# A minibinder against a DUF3006 domain

A lone tryptophan marked one side of the binding site on this DUF3006 domain-containing protein from Pyrinomonadaceae. Nearby lay hydrophobic side chains and a strand bearing two arginines. All structures and binding effects described here came from computation, not measurement.

Target sequence: MADEANKESAVTIHAVVDRIEDGDWAVLLLGDDERGRADFPLALLPSGTREGTHLRIRIEFDEESQRRVEEETRQLLERLQQKSRSKGRKEFKL

Starting binder, 64 residues: SSSNFIIIIENDDKEIKLTEEEFAEIGKETLKKRGYKVEDPEDVFLLFGLEFAAFLKEVLKEIN

Modelled complex:
Amino acid sequence: MADEANKESAVTIHAVVDRIEDGDWAVLLLGDDERGRADFPLALLPSGTREGTHLRIRIEFDEESQRRVEEETRQLLERLQQKSRSKGRKEFKL
Amino acid sequence: SSSNFIIIIENDDKEIKLTEEEFAEIGKETLKKRGYKVEDPEDVFLLFGLEFAAFLKEVLKEIN
Repeated sequence: MADEANKESAVTIHAVVDRIEDGDWAVLLLGDDERGRADFPLALLPSGTREGTHLRIRIEFDEESQRRVEEETRQLLERLQQKSRSKGRKEFKL
Repeated sequence: SSSNFIIIIENDDKEIKLTEEEFAEIGKETLKKRGYKVEDPEDVFLLFGLEFAAFLKEVLKEIN
């Protein structure tokens, strides 16, 4: 039985740095098929990260928190949707 | 706060580990360099949280 101990509520995704904007923002292509996209502050990435650098992004959390993370993410997106009007930022559709 | 997770990002040579608080602190400094006034860590998380939440939601689909 592959108990969830091997999963340990952790997920790993490959990413590659497509480009660095303004010297402070890294545009990441997420996943092996590069379907995902995220803008990360360069300061959140390991030193030495440059355009073309491959990254492994791993998220660790417990099983009980998994459902909470999904619900909290949904609630956070709703709140950010309302606040994004005041900052003039475009809202991402998910 | 609202989450219990750690984000680990590795390149070939090095890694960085980010708790939720560390994510917010680094995000705050980055936003301040761009001219935003950010006092609460939660404000930082809300701005980067939308982009981060979209990433996390995609990642969570792979947990089944």

The binder's first strand paired with the target's backbone at Arg56, Arg58 and Glu60, while its helices lay against the surrounding surface. Each variant carried substitutions in the binder and was compared with the best design so far.

## 1. Glu10Val and Glu51Phe

The Glu10Val/Glu51Phe variant was predicted to bind about as avidly as the starting design. In the first strand, Val10 kept the backbone hydrogen bond to target Arg56 but gave up the salt bridge to Arg58. In the third helix, Phe51 reached target Leu30, Ala38, Phe40 and Ile57, where glutamate had made no lasting contact. The new packing may have offset the lost charge pair.

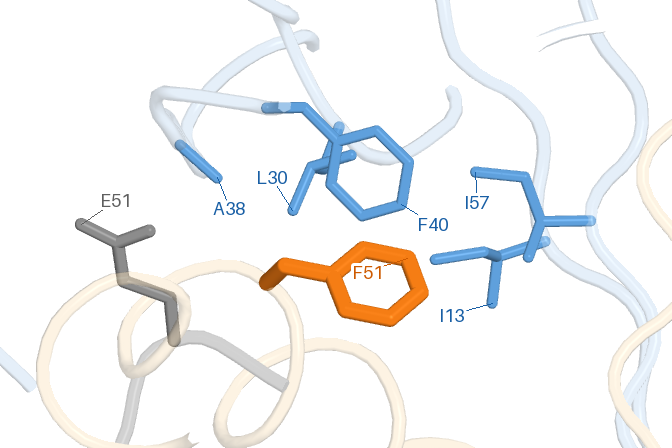
Glu51Phe near target Leu30, Phe40 and Ile57, with the old binder laid onto the new pose (old side chain gray, new orange, target residues blue). Dashes in these pictures mark polar contacts in a single prediction; the discussion ignores those that don't recur across predictions.

## 2. Ser3Tyr and Ile8Trp

Predicted binding after Ser3Tyr and Ile8Trp was essentially the same. Tyr3 gave the amino-terminal loop a contact with target Val69. Trp8 retained the backbone bond and packing at target Arg58 but lost isoleucine's contact with Glu60. The binder shifted, apparently accommodating the larger rings without profiting from them.

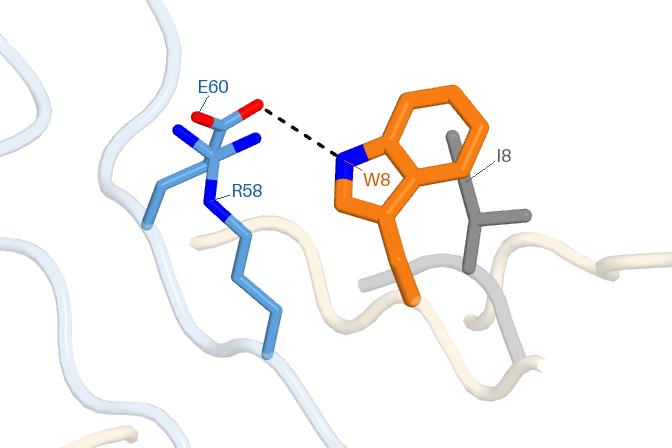
Ile8Trp beside target Arg58 and Glu60.

## 3. Glu15Asp and Leu50Phe

With Glu15Asp and Leu50Phe, the computed affinity fell. Glu15, in the second strand, had only grazed target Pro46, whereas Leu50, in the third helix, had rested against target Leu77 and Leu80. A rigid ring may have fitted poorly there, but the variant had no reliable bound arrangement in which to check.

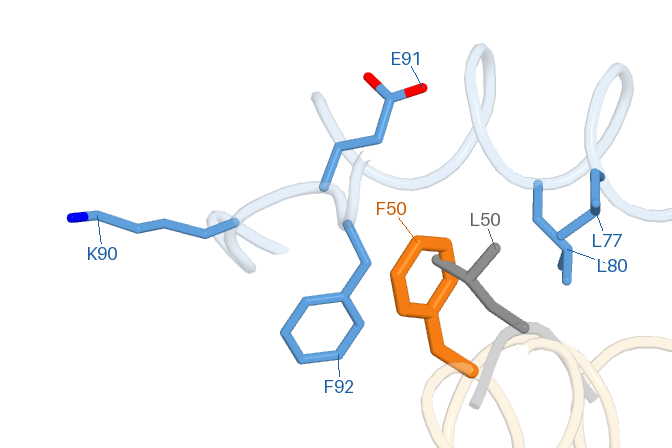
Leu50Phe near target Leu77 and Leu80, with the variant laid onto the earlier pose.

## 4. Glu10Tyr and Glu15Asp

Modelled binding deteriorated after Glu10Tyr and Glu15Asp, and the binder could not be placed with confidence. Tyrosine removed the charge that had paired with target Arg58, yet the valine variant had tolerated that loss. Glu15Asp, shared with the previous variant, was therefore also suspect, although it was never tested alone.

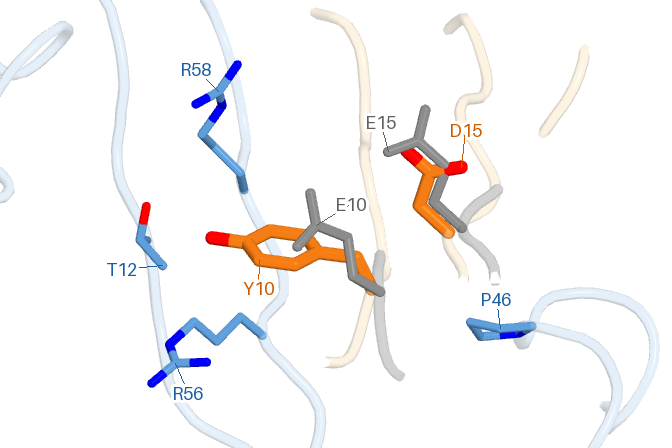
Glu10Tyr and Glu15Asp with target Pro46, Arg56 and Arg58.

## 5. Ile6Lys and Ile8Thr

Ile6Lys and Ile8Thr were expected to make the binder neither appreciably tighter nor looser. Both strand positions kept their backbone bonds, to target Glu60 and Arg58 respectively. Thr8 lost isoleucine's side-chain packing, and binder Glu10 lost its salt bridge. This stretch seemed to depend mainly on backbone pairing, which many side chains can support.

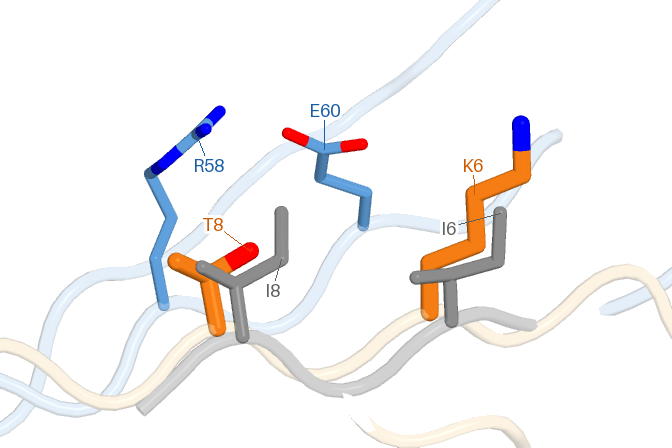
Ile6Lys and Ile8Thr opposite target Arg58 and Glu60.

## 6. Phe45Ala, Leu46Ile and Ile63Val

The Phe45Ala/Leu46Ile/Ile63Val variant was predicted to bind much as the starting design did. In the second helix, Ala45 lost contact with target Leu76, while Ile46 kept Leu80 but released Lys83. Near the binder's end, Val63 no longer reached target Val11 or Phe61. These contacts apparently contributed little.

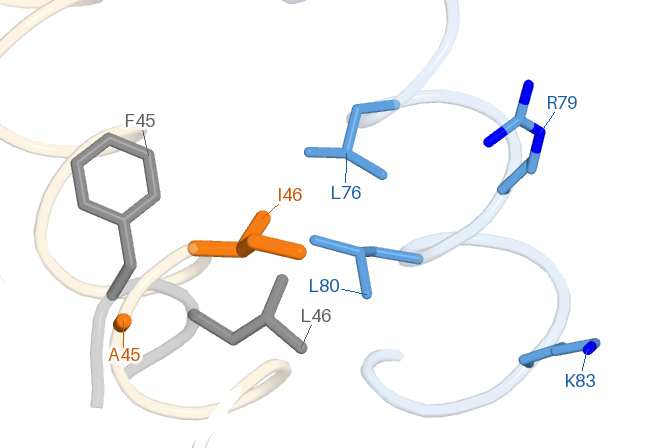
Phe45Ala and Leu46Ile near target Leu76, Leu80 and Lys83.

## 7. Ile9Tyr, Arg34Trp and Leu60Phe

Computed binding after Ile9Tyr, Arg34Trp and Leu60Phe was far weaker, with no dependable pose. Ile9 had sat among target Phe40, Leu45, Pro46, Leu55 and Ile57, a hydrophobic cluster plausibly too confined for tyrosine and its hydroxyl. However, binder Arg34 had lain against target Trp25, and Leu60, though without steady target contact, could have affected the binder's fold. The cause remained unresolved.

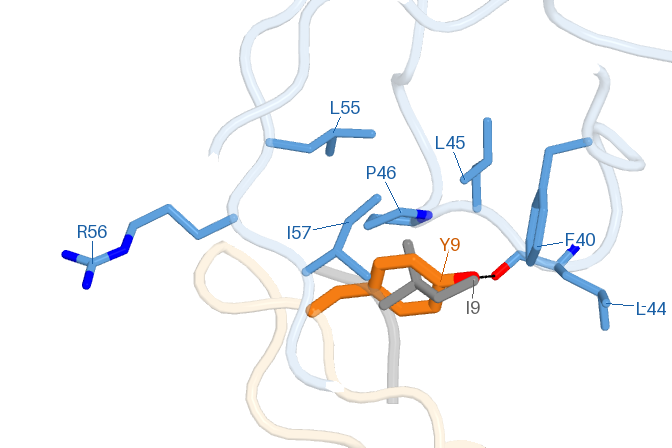
Ile9Tyr among target Phe40, Leu45, Pro46, Leu55 and Ile57.

## 8. Phe48Leu and Glu51Asp

With Phe48Leu and Glu51Asp, the predicted affinity rose sharply. Phe48, in the second helix, had packed against target Trp25 and Pro41; leucine instead met Phe40 and formed a backbone hydrogen bond with Asp39. Unlike the unengaged glutamate, Asp51 touched target Gly36 and hydrogen-bonded to the backbone of Arg37. Together, the smaller side chains may have let the binder settle closer to this strand. Both substitutions were carried forward.

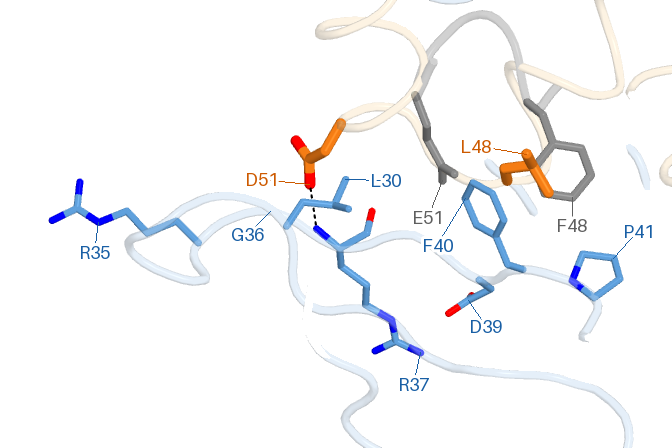
Phe48Leu and Glu51Asp beside target Gly36, Arg37, Asp39 and Phe40, with the old binder laid onto the new pose.

## 9. Asn11Asp and Thr30Lys

Modelled binding improved after Asn11Asp and Thr30Lys. In the loop after the first strand, Asp11 exchanged asparagine's contacts with target Pro46, Ser47 and Thr49 for a backbone-mediated hydrogen bond to Arg56. Neighbouring binder Asp12 gained a salt bridge to that arginine, suggesting that an acidic loop suited it. In the first helix, Lys30 kept threonine's contact with target Pro41 but lost Trp25, which binder Leu48 now touched. Both substitutions joined the best design so far.

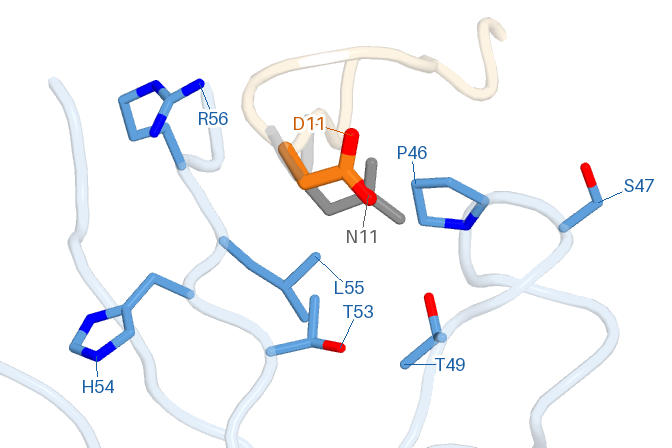
Asn11Asp near target Pro46, Ser47, Thr49 and Arg56.

## 10. Lys14Tyr, Ile16Met and Leu50Trp

Lys14Tyr, Ile16Met and Leu50Trp were expected to make a much looser binder, and no credible pose emerged. Lys14 had brushed target Pro46 and Ser47, and Ile16 had covered Leu44, Leu45 and Pro46. Binder Leu50 by now lay against target Ile13, Leu30 and Phe40, where an indole could have caused crowding. Both variants with an aromatic residue at 50 fared poorly, though neither isolated it.

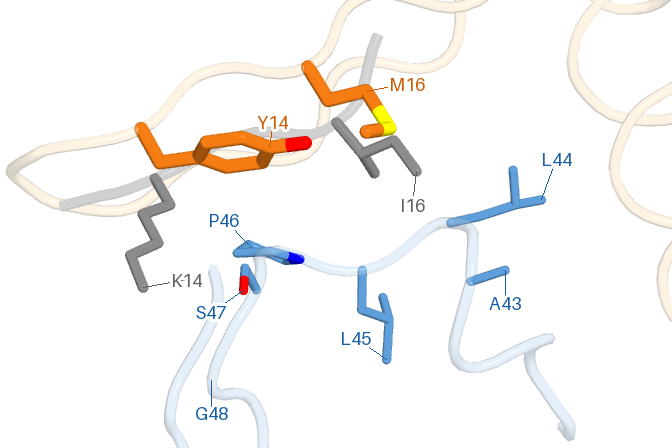
Lys14Tyr and Ile16Met beside target Leu44, Leu45, Pro46 and Ser47.

## 11. Phe55Leu and Lys57Leu

The Phe55Leu/Lys57Leu variant was predicted to bind about as avidly as the best design so far. In the third helix, Leu55 kept target Ile13 and gained Leu30, but lost phenylalanine's reach to Val11 and Ile57 through Ile59. Leu57 added target Leu80 to its existing contact with Leu77. Hydrophobic packing seemed to have been redistributed without net benefit.

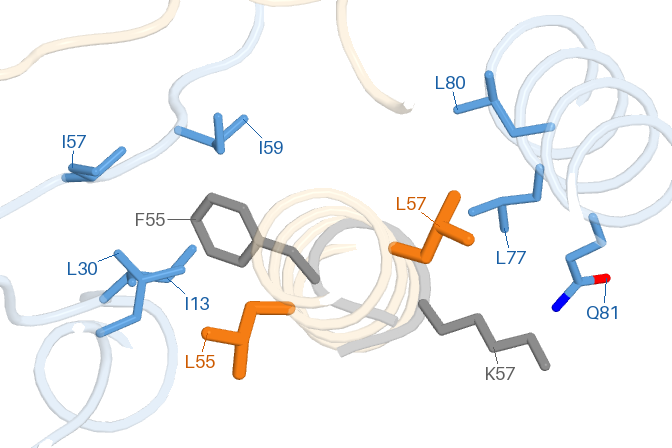
Phe55Leu and Lys57Leu with target Ile13, Leu30, Leu77 and Leu80.

## 12. Leu18Tyr, Val59Ala and Glu62Lys

Predicted binding after Leu18Tyr, Val59Ala and Glu62Lys was stronger. Leu18, in the second strand, had scarcely reached target Leu44; tyrosine packed against it and hydrogen-bonded to the backbone of Ala43 and Leu44. In the third helix, Ala59 kept target Val11 and Ile59 while releasing Ser9 and Phe61. Lys62 still touched target Val11 and added a backbone bond with Glu8.

The new hydrogen bonds may have outweighed the loss of the bonds from binder Asp11 and Asp12 to target Arg56. All three substitutions were carried forward.

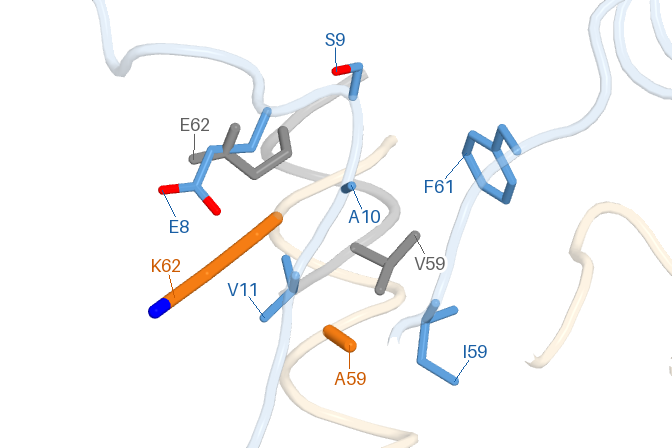
Val59Ala and Glu62Lys near target Glu8, Val11, Ile59 and Phe61.

## 13. Phe5Tyr and Ile16Val

With Phe5Tyr and Ile16Val, the computed affinity stayed roughly where it was. Tyr5 packed against target Ile59 and Val16 against target Pro46, as their predecessors had. Adding a hydroxyl to one strand and trimming a methylene from the other apparently disturbed little.

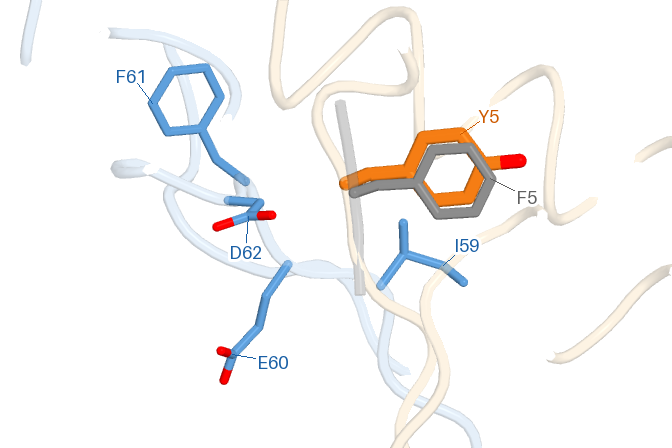
Phe5Tyr beside target Ile59 and Phe61.

## 14. Phe55Val and Asn64Ile

Modelled binding deteriorated greatly after Phe55Val and Asn64Ile. Phe55 had spanned target Val11, Thr12, Ile13 and Ile59, whereas valine reached only Val11. The terminal residue 64 made only glancing contacts before and after, and binder Asp51 lost its hold on target Gly36 and Arg37. Since leucine had been tolerated at 55 in an earlier design, valine may have been too short, or its branched shape ill suited to the helix.

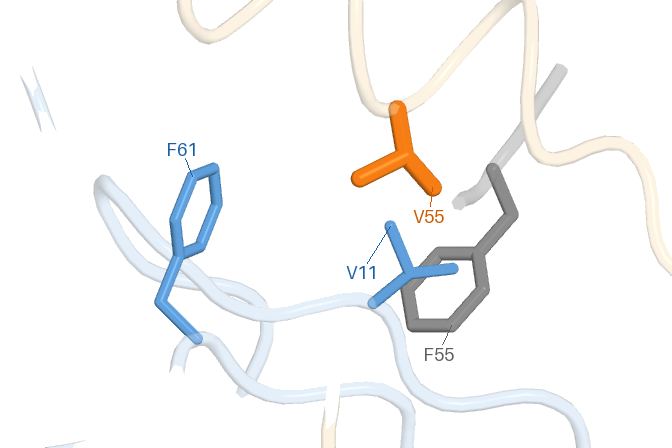
Phe55Val near target Val11 and Phe61, with the old binder laid onto the new pose.

## 15. Leu31Phe, Leu48Trp and Ala59Leu

Leu31Phe, Leu48Trp and Ala59Leu were expected to loosen binding considerably. In the first helix, Phe31 added target Pro41 to its contact with Trp25. Trp48 kept target Asp39 and Phe40 but lost Trp25, while Leu59 spread onto target Ser9, Ala10 and Phe61. Despite the added packing, binder Asp51 again lost target Gly36 and Arg37, suggesting that the combined bulk displaced the helices.

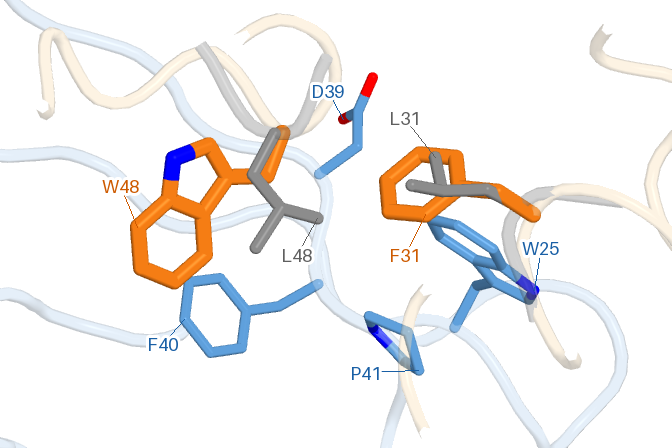
Leu31Phe and Leu48Trp with target Trp25, Asp39, Phe40 and Pro41, the old binder laid onto the new pose.

## 16. Glu10Ile, Lys14Leu and Lys30Met

The Glu10Ile/Lys14Leu/Lys30Met variant was predicted to bind far less avidly, and its placement was uncertain. Glu10 had by now formed salt bridges with both target Arg56 and Arg58. Lys14 had hydrogen-bonded to the backbone of target Ser47, and Lys30 had rested on Pro41. Nonpolar replacements could pack but could not supply the salt bridges or a side-chain hydrogen bond like lysine's, which may explain the decline.

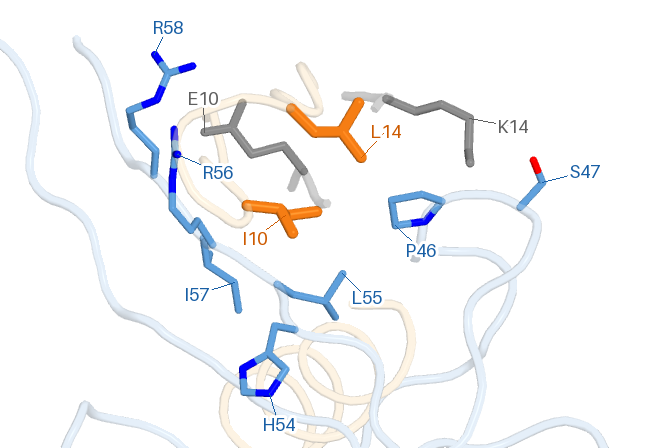
Glu10Ile and Lys14Leu near target Ser47, Arg56 and Arg58, with the variant laid onto the earlier pose.

## 17. Glu10Lys and Ala59Pro

Computed binding after Glu10Lys and Ala59Pro was much weaker. Lys10 kept the backbone bond to target Arg56 but lost both salt bridges, placing a positive charge beside the arginines. Pro59 lost contact with target Val11 and Ile59 and, lacking an amide hydrogen, may have distorted the third helix. Either substitution could have been responsible.

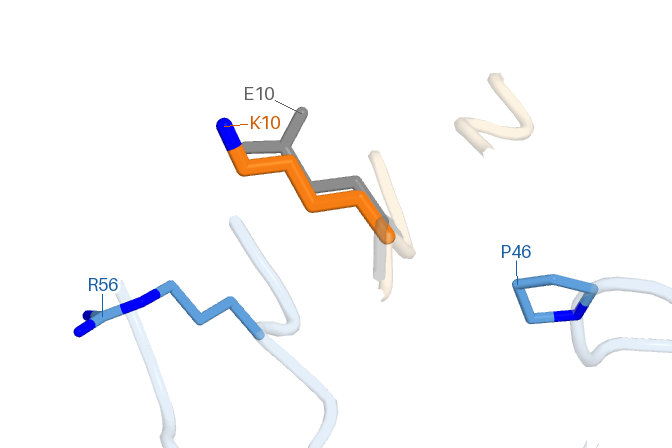
Glu10Lys near target Pro46 and Arg56, with the old binder laid onto the new pose.

## What the target wants from a binder

The best design overall was variant 12, which combined Asn11Asp, Leu18Tyr, Thr30Lys, Phe48Leu, Glu51Asp, Val59Ala and Glu62Lys. It had a confidently modelled interface and was predicted to bind far more strongly than the starting design.

Final sequence: SSSNFIIIIEDDDKEIKYTEEEFAEIGKEKLKKRGYKVEDPEDVFLLLGLDFAAFLKEALKKIN

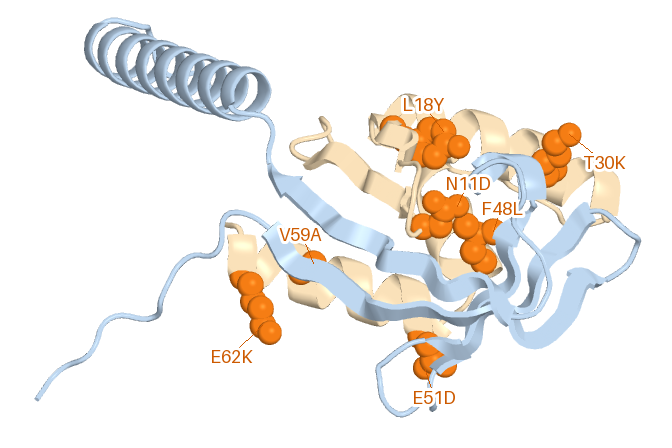
The whole final complex, with the target pale blue, the binder pale orange and side chains differing from the start as orange spheres.

The predictions favored a binder strand paired through positions 6, 8 and 10 with target Glu60, Arg58 and Arg56. Side chains at 6 and 8 could vary, while isoleucine at 9 occupied the hydrophobic cluster around target Phe40. Glutamate at 10 complemented the arginines, although an early variant managed with valine.

They also favored side chains sized to permit hydrogen bonds with the target's backbone: binder Leu48 with Asp51 along target Gly36 to Phe40, and binder Tyr18 at target Ala43 and Leu44. Binder Leu31 and Arg34 joined Leu48 against the target's tryptophan. Near target Val11 and Ile13, the third helix did best with phenylalanine or leucine at 55 and a small residue at 59.

Aromatic residues at 9 or 50, tryptophan at 48, lysine at 10, aspartate at 15, valine at 55, and leucine or proline at 59 all accompanied weaker predicted binding. Because none was tested alone, each was a provisional warning. Overall, the predictions favored close backbone fit and well-placed polar groups over added hydrophobic bulk.